The surface covered by the binder comprised an exposed β-strand edge, a neighbouring hydrophobic patch and a group of helices rich in charged side chains. It belonged to an IrrE N-terminal-like domain-containing protein from Candidatus Moranbacteria, and the binder was a 63-residue minibinder. All structures and binding outcomes described here were predicted by computation, and none was measured.

Target sequence: MKSYEGINLNAEDIAKAIYDGIKEEMPSEFSLIKWTEENLGIRVKISHTDSKEFKPSGLEYFDPARNIFQIWINSKEPEYRQRFTLCHEIAHIIRNSGLKYGFSTGDIYSAWGEERFCERFAAAFLMPKILFRDKWNSITDGDIWKRARLAKFFGVSGDAIYYRAKELKLGNE

Starting binder sequence: RPIRRKLYEVDGTEYLVETFEQEDGNYRSYVIKSNGVVVARFEAPDLDDEAIEAVIRFVRERR

Here is the predicted structure of the unmutated complex.
Amino acid sequence: MKSYEGINLNAEDIAKAIYDGIKEEMPSEFSLIKWTEENLGIRVKISHTDSKEFKPSGLEYFDPARNIFQIWINSKEPEYRQRFTLCHEIAHIIRNSGLKYGFSTGDIYSAWGEERFCERFAAAFLMPKILFRDKWNSITDGDIWKRARLAKFFGVSGDAIYYRAKELKLGNE
Amino acid sequence: RPIRRKLYEVDGTEYLVETFEQEDGNYRSYVIKSNGVVVARFEAPDLDDEAIEAVIRFVRERR
């Protein structure tokens, strides 16, 4: 498939459009699942497992017999990791269905581009740009706990805060 | 480009697993049947072959 000229539909813009469309004050990963099912006509089942035999942090596959996407989340992981993993897996589903909305899926050779999209989507959905800037600016840079306070507020990892701030060019860059 | 492409045989069926390294140091893997169909995607902290075969078996038992 040729590169779609509008494939610069970045994960930020898509995440914002969905976030704003949900019409909740602070949409959650569960709001995102509901949106996906209602707006894309896609069925999704989420299962959490603490089984010792389940080594992945997250697993996604399509069940053709039931016509449903199955997402498995490792409940032994911290809650902030589970939230991010779930948003990441939903982003795959959204991107793969996005042929209707003008972005390309299905080329296994381009899997790196897909993974970067899904990571950026999850970050942008859980840490919306305007709210993130406001919270970032509300805490002095001299506060040694700034990253931890932000991570707690957004329900994400400290690393997620670091990369989001860098992406949005916050701090001394 | 995947950092690893490896064939696995699980219960008589051959799968190609292509693995990509993510920014956080974790690995994202795609499980692909011989006809090119992606049957599963997963994220894991390492490339342990036994763990990968277990994922493939997990999916087989539930599809």

In the starting model, the binder's fourth strand paired with the target's strand edge, with backbone hydrogen bonds from Arg41 to target Glu60 and from Glu43 to target Ser57 and Gly58. The binder's helix rested on target Phe54, Pro56, Leu59, Tyr61 and Trp72, while its second and third strands and their connecting loop faced the charged helices. Each design was made from, and compared with, the best sequence so far, termed the incumbent. Mutations always refer to the binder.

Design 1, R1Q/Q22I/D24N/A40E, was predicted to perform far worse against the target than the starting sequence. In the binder's loop, Ile22 lost the hydrogen bond to target Glu119, and Asn24 lost the salt bridge to target Arg81. Gln1 gave up only a marginal contact, and Glu40, like the alanine before it, grazed the target strand. The missing polar contacts offered a plausible cause, although no mutation was tested alone.

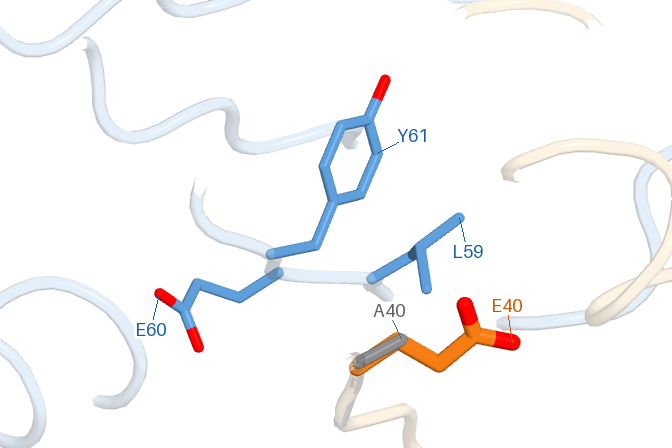
A40E beside target Leu59, Glu60 and Tyr61, with the old side chain in gray, the new one in orange and target residues in blue. Here and below, any dashes link polar atoms that lie close in one sampled model; a bond that most other predictions lack is treated as absent in the text.

In design 2, N26W/Y30R/A40L/R41N made the modelled interaction far weaker than the incumbent's. The binder could not be placed reliably, so its new contacts were unknown. Binder Asn26 and Ala40 had been peripheral, but Tyr30 had hydrogen-bonded to target Glu115, and Arg41 had formed salt bridges with target Glu60 and Glu114, making these two the likelier losses.

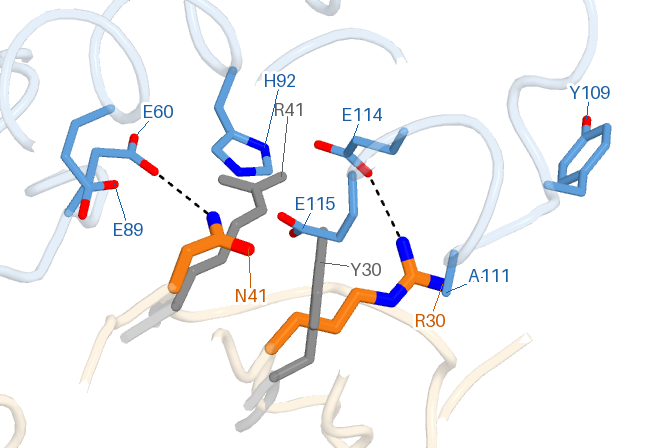
R41N and Y30R with target Glu60, His92, Ala111, Glu114 and Glu115.

Design 3 carried A44L, which seemed to help predicted binding. At the end of the binder's fourth strand, alanine had scarcely reached target Pro56, whereas leucine lay against both Lys55 and Pro56. Covering the proline ring and the lysine's aliphatic stem probably supplied the gain. Elsewhere, binder Glu43 added a hydrogen bond to target Ser57, and binder Phe20 left target Trp112. This design became the incumbent.

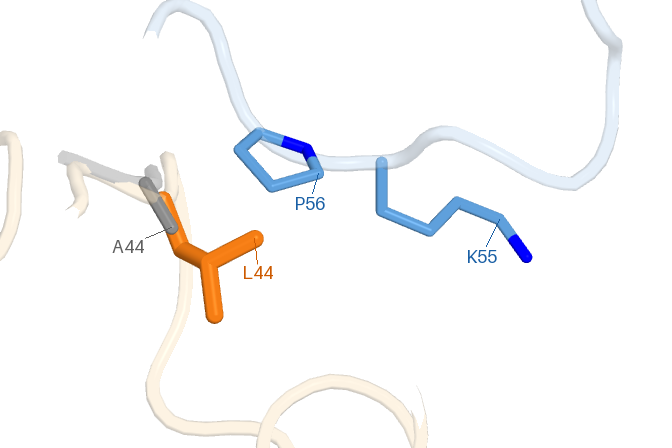
A44L next to target Lys55 and Pro56.

Introduced in design 4, F20A/V39I/R41E/P45V was a large setback for computed binding, and no dependable pose emerged. Glu41 put a negative charge where the binder had faced target Glu60 and Glu114, so repulsion was a reasonable suspicion. Removal of the binder's Phe20 ring from target Ala111, or the two peripheral mutations, could also have contributed.

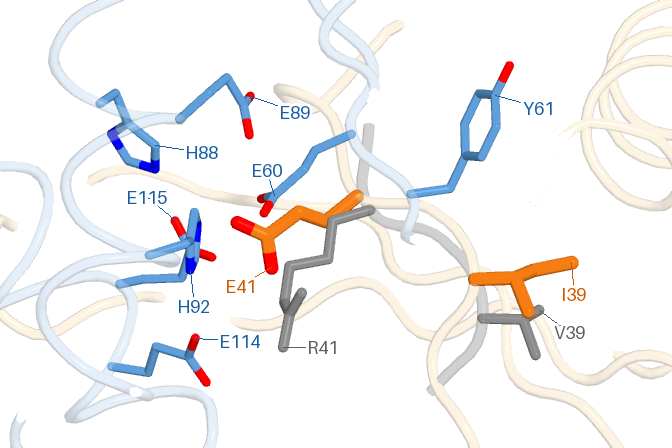
R41E and V39I laid onto the earlier design's pose, with target Glu60, Tyr61, His92 and Glu114.

As a result of Y30H/E43T in design 5, predicted affinity was gained. His30, on the binder's third strand, kept the tyrosine's hydrogen bond and packing with target Glu115 and also met target Ala111. Thr43 preserved the backbone pairing but gave up a salt bridge to target Arg81, and binder Phe20 returned to target Trp112. Threonine's preference for β-strands or the fit of the smaller ring may have helped. Both mutations were carried forward.

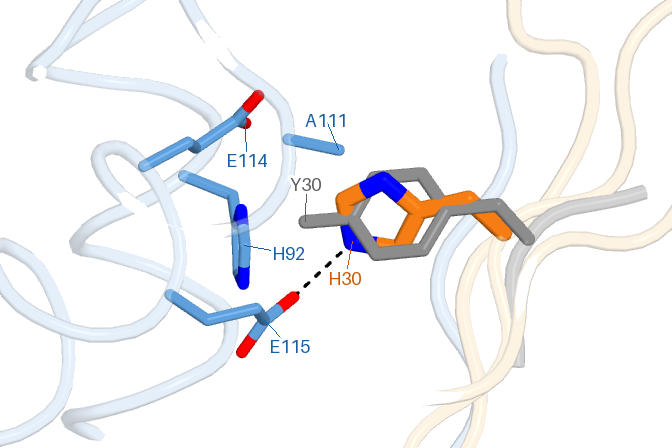
Y30H among target His92, Ala111, Glu114 and Glu115.

Design 6, the V55T variant, performed on par with the incumbent in the prediction. This residue of the binder's helix touched target Pro56 and Leu59 before and after the mutation. Threonine has nearly the shape of valine, which apparently sufficed despite the added hydroxyl. Valine was retained.

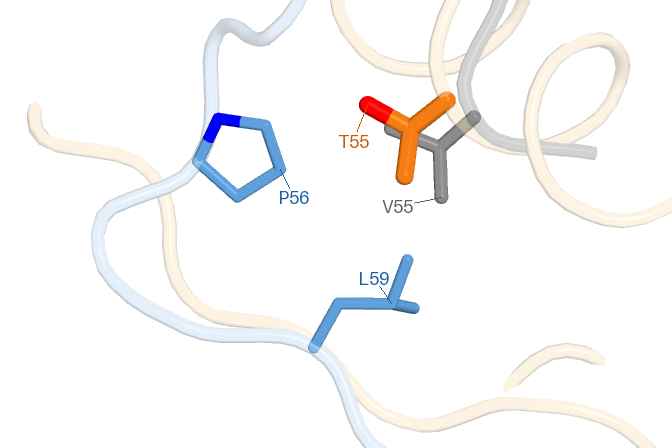
V55T against target Pro56 and Leu59.

In design 7, F58W made the computed interaction neither stronger nor weaker. Tryptophan on the binder's helix kept the phenylalanine's contacts with target Phe54, Leu59 and Trp72 and extended to Thr49, Ser51 and Glu53. These additional polar neighbours presumably offered little hydrophobic burial, and the mutation was not adopted.

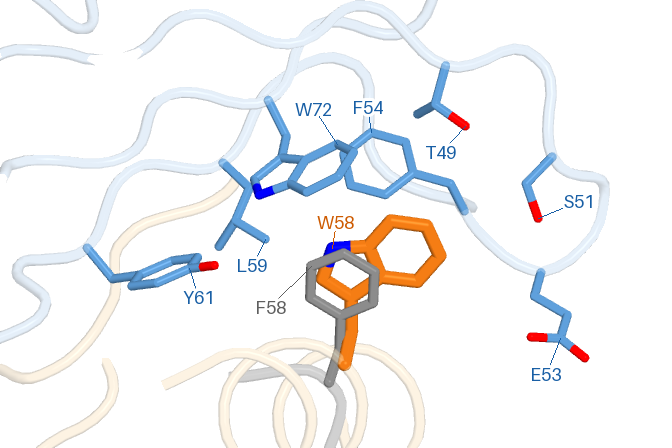
F58W with target Thr49, Ser51, Glu53, Phe54, Leu59 and Trp72.

Design 8 combined Q22N/E23R/R41S/L44Y, which appeared to hurt predicted binding. Binder Ser41 held the backbone bond to target Glu60 but lost both salt bridges and the packing against target His92. Binder Arg23 exchanged a salt bridge with target Arg116 for one with Glu167 and lay on target Tyr163. Asn22 met target Glu115, and Tyr44 still covered target Lys55 and Pro56. The losses at position 41 may have outweighed the new loop contacts, but the tyrosine could not be excluded as a cause.

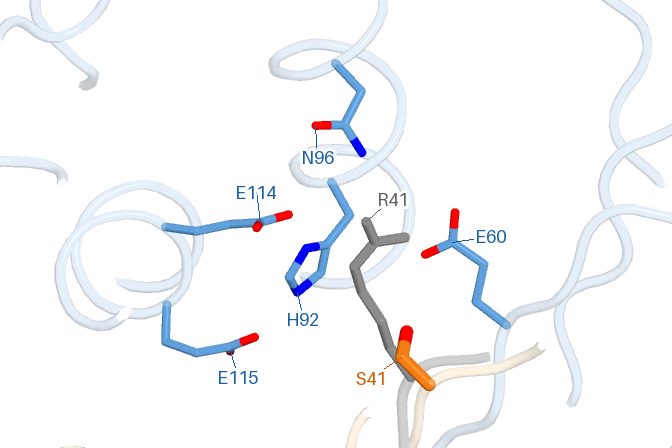
R41S facing target Glu60, His92, Asn96, Glu114 and Glu115.

F20P/T43G, introduced in design 9, was a setback for modelled binding. Proline in the binder's second strand lost the phenylalanine's contacts with target Ala111 and Trp112, while Gly43 still paired with target Ser57 and Gly58. Binder Asp24 and Arg28 also lost salt bridges. Proline lacks a backbone amide hydrogen and glycine is very flexible, so either could have unsettled the sheet.

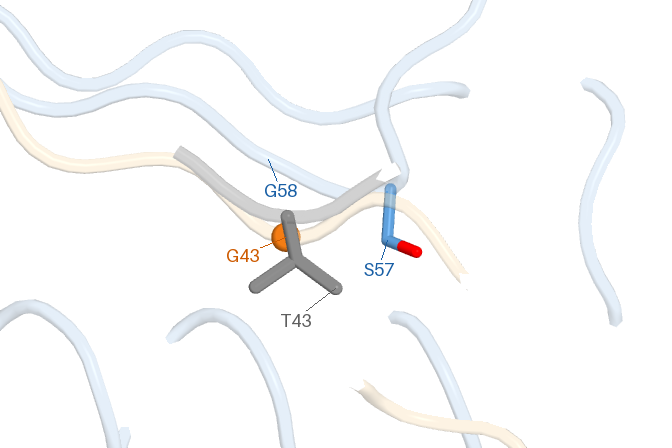
T43G alongside target Ser57 and Gly58.

With F20L/F58E/V59I/R62N in design 10, much predicted affinity was lost. Binder Phe58 had nestled among target Phe54, Leu59 and Trp72, whereas glutamate only brushed the first two. Leu20 kept its predecessor's contacts, Ile59 kept target Leu59 but not Tyr61, and Asn62 touched target Tyr61 in place of Trp72. A carboxylate at the hydrophobic patch was the most likely liability among the four.

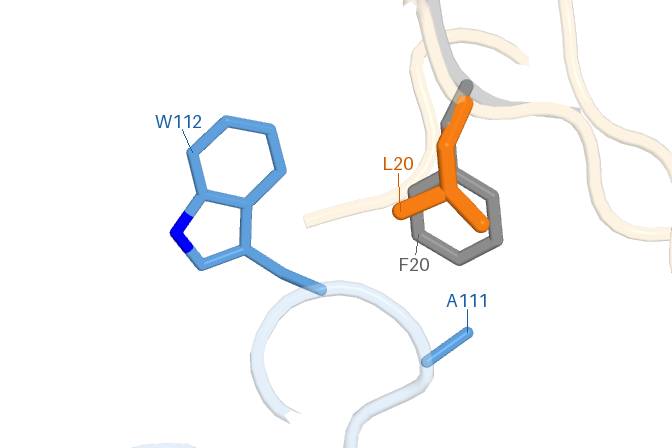
F20L near target Ala111 and Trp112.

Design 11, E21L, was computed to perform about as well as the incumbent. Neither side chain at this position on the binder's second strand made a lasting target contact, consistent with the indifference to charge. The incumbent was unchanged.

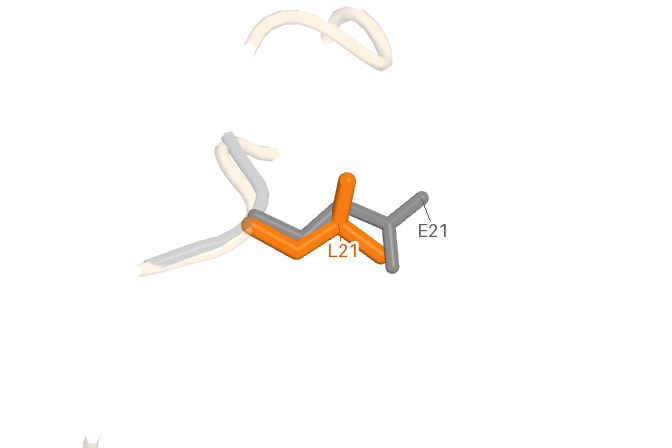
E21L, with no target residue close enough to be drawn.

In design 12, R41N/R62V made the predicted interaction far weaker. Binder Asn41 kept the backbone pairing and made a further hydrogen bond to target Glu60, but lost the salt bridges to Glu60 and Glu114 and the contact with His92. Val62 touched target Tyr61 instead of Trp72, and binder Arg63 left target Pro64. A short neutral amide seemed a poor substitute for arginine at this acidic site, although the share of R62V was unresolved.

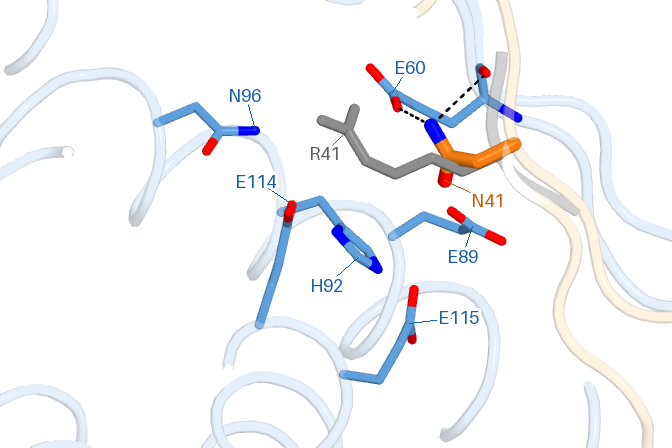
R41N with target Glu60, Glu89, His92 and Glu114.

Design 13 carried V59A/R63Y, which seemed to hurt computed binding severely. Near the end of the binder's helix, Ala59 still touched target Tyr61 but no longer reached Leu59. The terminal Arg63 had lain on target Tyr61 and Pro64 and hydrogen-bonded to the backbone of target Phe62, whereas tyrosine made only glancing contacts. Together the mutations probably loosened this end of the interface.

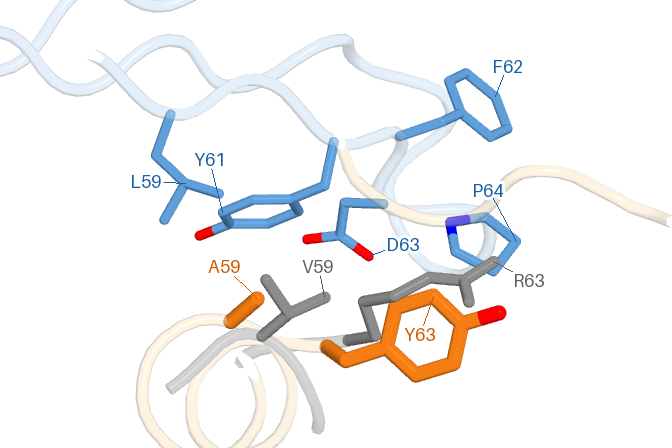
R63Y and V59A along target Leu59, Tyr61, Phe62, Asp63 and Pro64.

The reversion L44A in design 14 was a setback for predicted binding. Alanine made no stable target contact where leucine had covered target Lys55 and Pro56, and gains by binder Phe42 and Thr43 evidently did not compensate. The result mirrored design 3 and supported a contribution from the leucine itself.

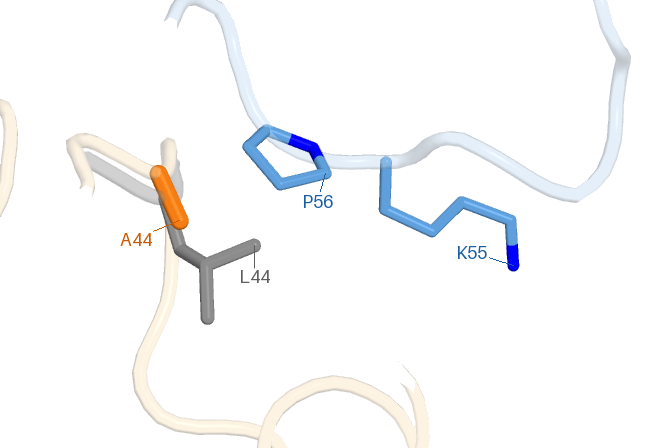
L44A next to target Lys55 and Pro56.

As a result of L44Y in design 15, modelled affinity fell sharply. Tyrosine kept the contact with target Lys55 but not with Pro56, suggesting that a long, flat ring fitted less well than a branched aliphatic group. That loss alone did not explain why tyrosine fared worse than alanine. The milder decline in design 8, where Tyr44 touched both residues, suggested that the accompanying mutations had offset part of the cost.

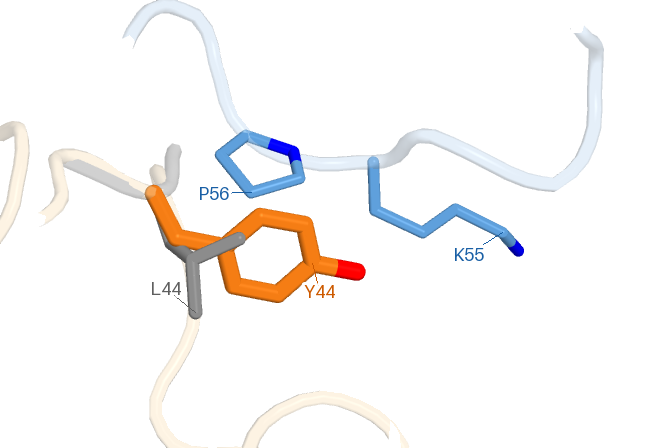
L44Y next to target Lys55 and Pro56.

Design 16, F20V/V39L/F42S/F58M, was predicted to perform far worse than the incumbent. Binder Ser42 still touched target Leu59, Met58 kept the phenylalanine's partners, Val20 retained target Trp112 but not Ala111, and Leu39 stayed marginal. However, binder Val55 came away from target Pro56 and Leu59, and binder Leu44 from target Lys55. Removing three aromatic rings at once may have undermined the packing that positioned their neighbours.

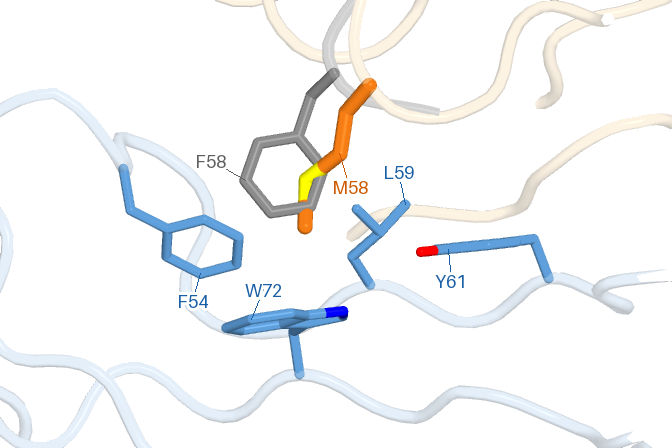
F58M among target Phe54, Leu59, Tyr61 and Trp72.

In design 17, L7E/E23R/D24E/V39I made the predicted interaction stronger. In the binder's loop, Arg23 gave up the glutamate's salt bridge to target Arg116, now a nearby like charge. In return it paired with target Glu167, lay on Tyr163 and made backbone hydrogen bonds with Glu119 and Tyr163. Binder Glu24 kept the salt bridge to target Arg81 and added a hydrogen bond to Ser157, despite lying against the acidic Asp159.

Binder Gln22 and Tyr27 also engaged target Arg81, while Phe20 moved from target Ala111 and Trp112 to Glu115, and binder Arg28 lost its salt bridge to target Glu89. Because Glu7 and Ile39 made little or no target contact, the loop mutations were the probable source of the gain, although neither was isolated. All four passed into the new incumbent.

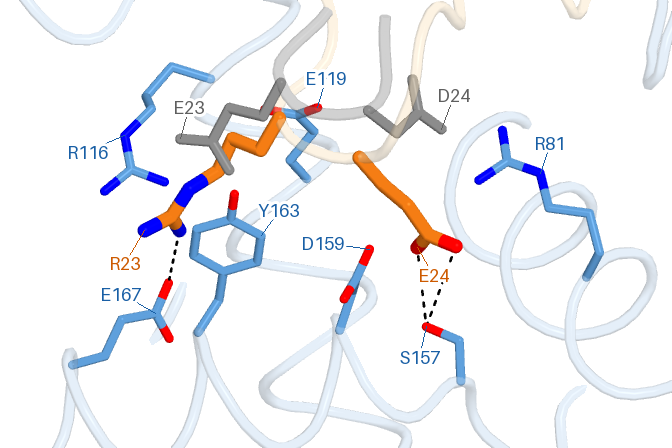
E23R and D24E with target Arg81, Arg116, Glu119, Ser157, Asp159, Tyr163 and Glu167.

Design 18 carried A40N/R41L/F58I/R62Y, which appeared to hurt modelled binding greatly. The binder shifted, so that Asn40 took over the backbone pairing with target Glu60, and Leu41 lay on target Pro56 and Leu59 without the arginine's salt bridges. Ile58 kept target Trp72 but lost Phe54 and Leu59, and Tyr62 moved from target Tyr61 to Lys45, Arg66 and Trp72. Binder Gln22 and Glu24 both released target Arg81. The contacts of the altered strand register apparently could not replace those lost.

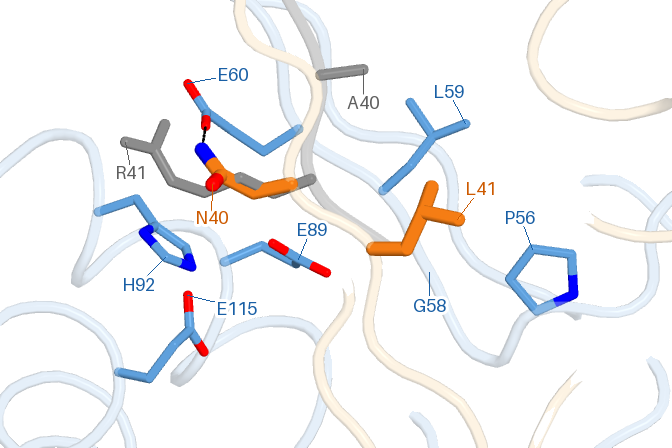
R41L and A40N, with the old binder laid onto the new pose, near target Pro56, Leu59, Glu60 and His92.

The best sequence overall was design 17, which carried L7E/E23R/D24E/Y30H/V39I/E43T/A44L relative to the start. It was predicted to bind far better than the starting binder, through a confidently modelled interface.

Final binder sequence: RPIRRKEYEVDGTEYLVETFEQREGNYRSHVIKSNGVVIARFTLPDLDDEAIEAVIRFVRERR

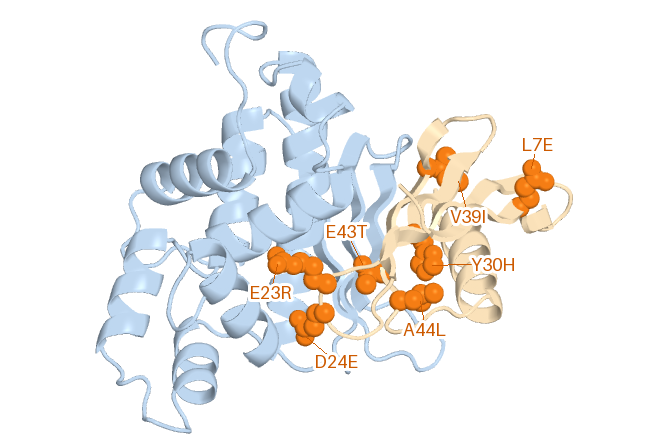
The whole final complex, with the target in pale blue, the binder in pale orange and side chains that differ from the start as orange spheres.

Taken together, the predictions favored a binder strand paired with target Ser57, Gly58 and Glu60, with arginine at binder position 41 to bridge target Glu60 and Glu114. Every design that replaced this arginine fared worse, although each also carried other mutations. The clearest single preference was for leucine, over alanine or tyrosine, at binder position 44 against target Lys55 and Pro56. Over the hydrophobic patch, the favored binders kept Phe42, an aromatic residue at 58 and Val59, followed by Arg63 at the edge. Threonine at binder position 55 and tryptophan at 58 were tolerated without benefit.

Toward the charged helices, the predictions favored long charged side chains in the binder's loop, with Arg23 reaching target Tyr163 and Glu167, and Glu24 reaching target Arg81 and Ser157. These were supported only as part of a group, as were binder His30 and Thr43. The disfavored combinations included those that removed the loop's polar contacts, put proline or glycine into the interface strands, placed a carboxylate on the hydrophobic patch, or stripped several aromatic side chains at once.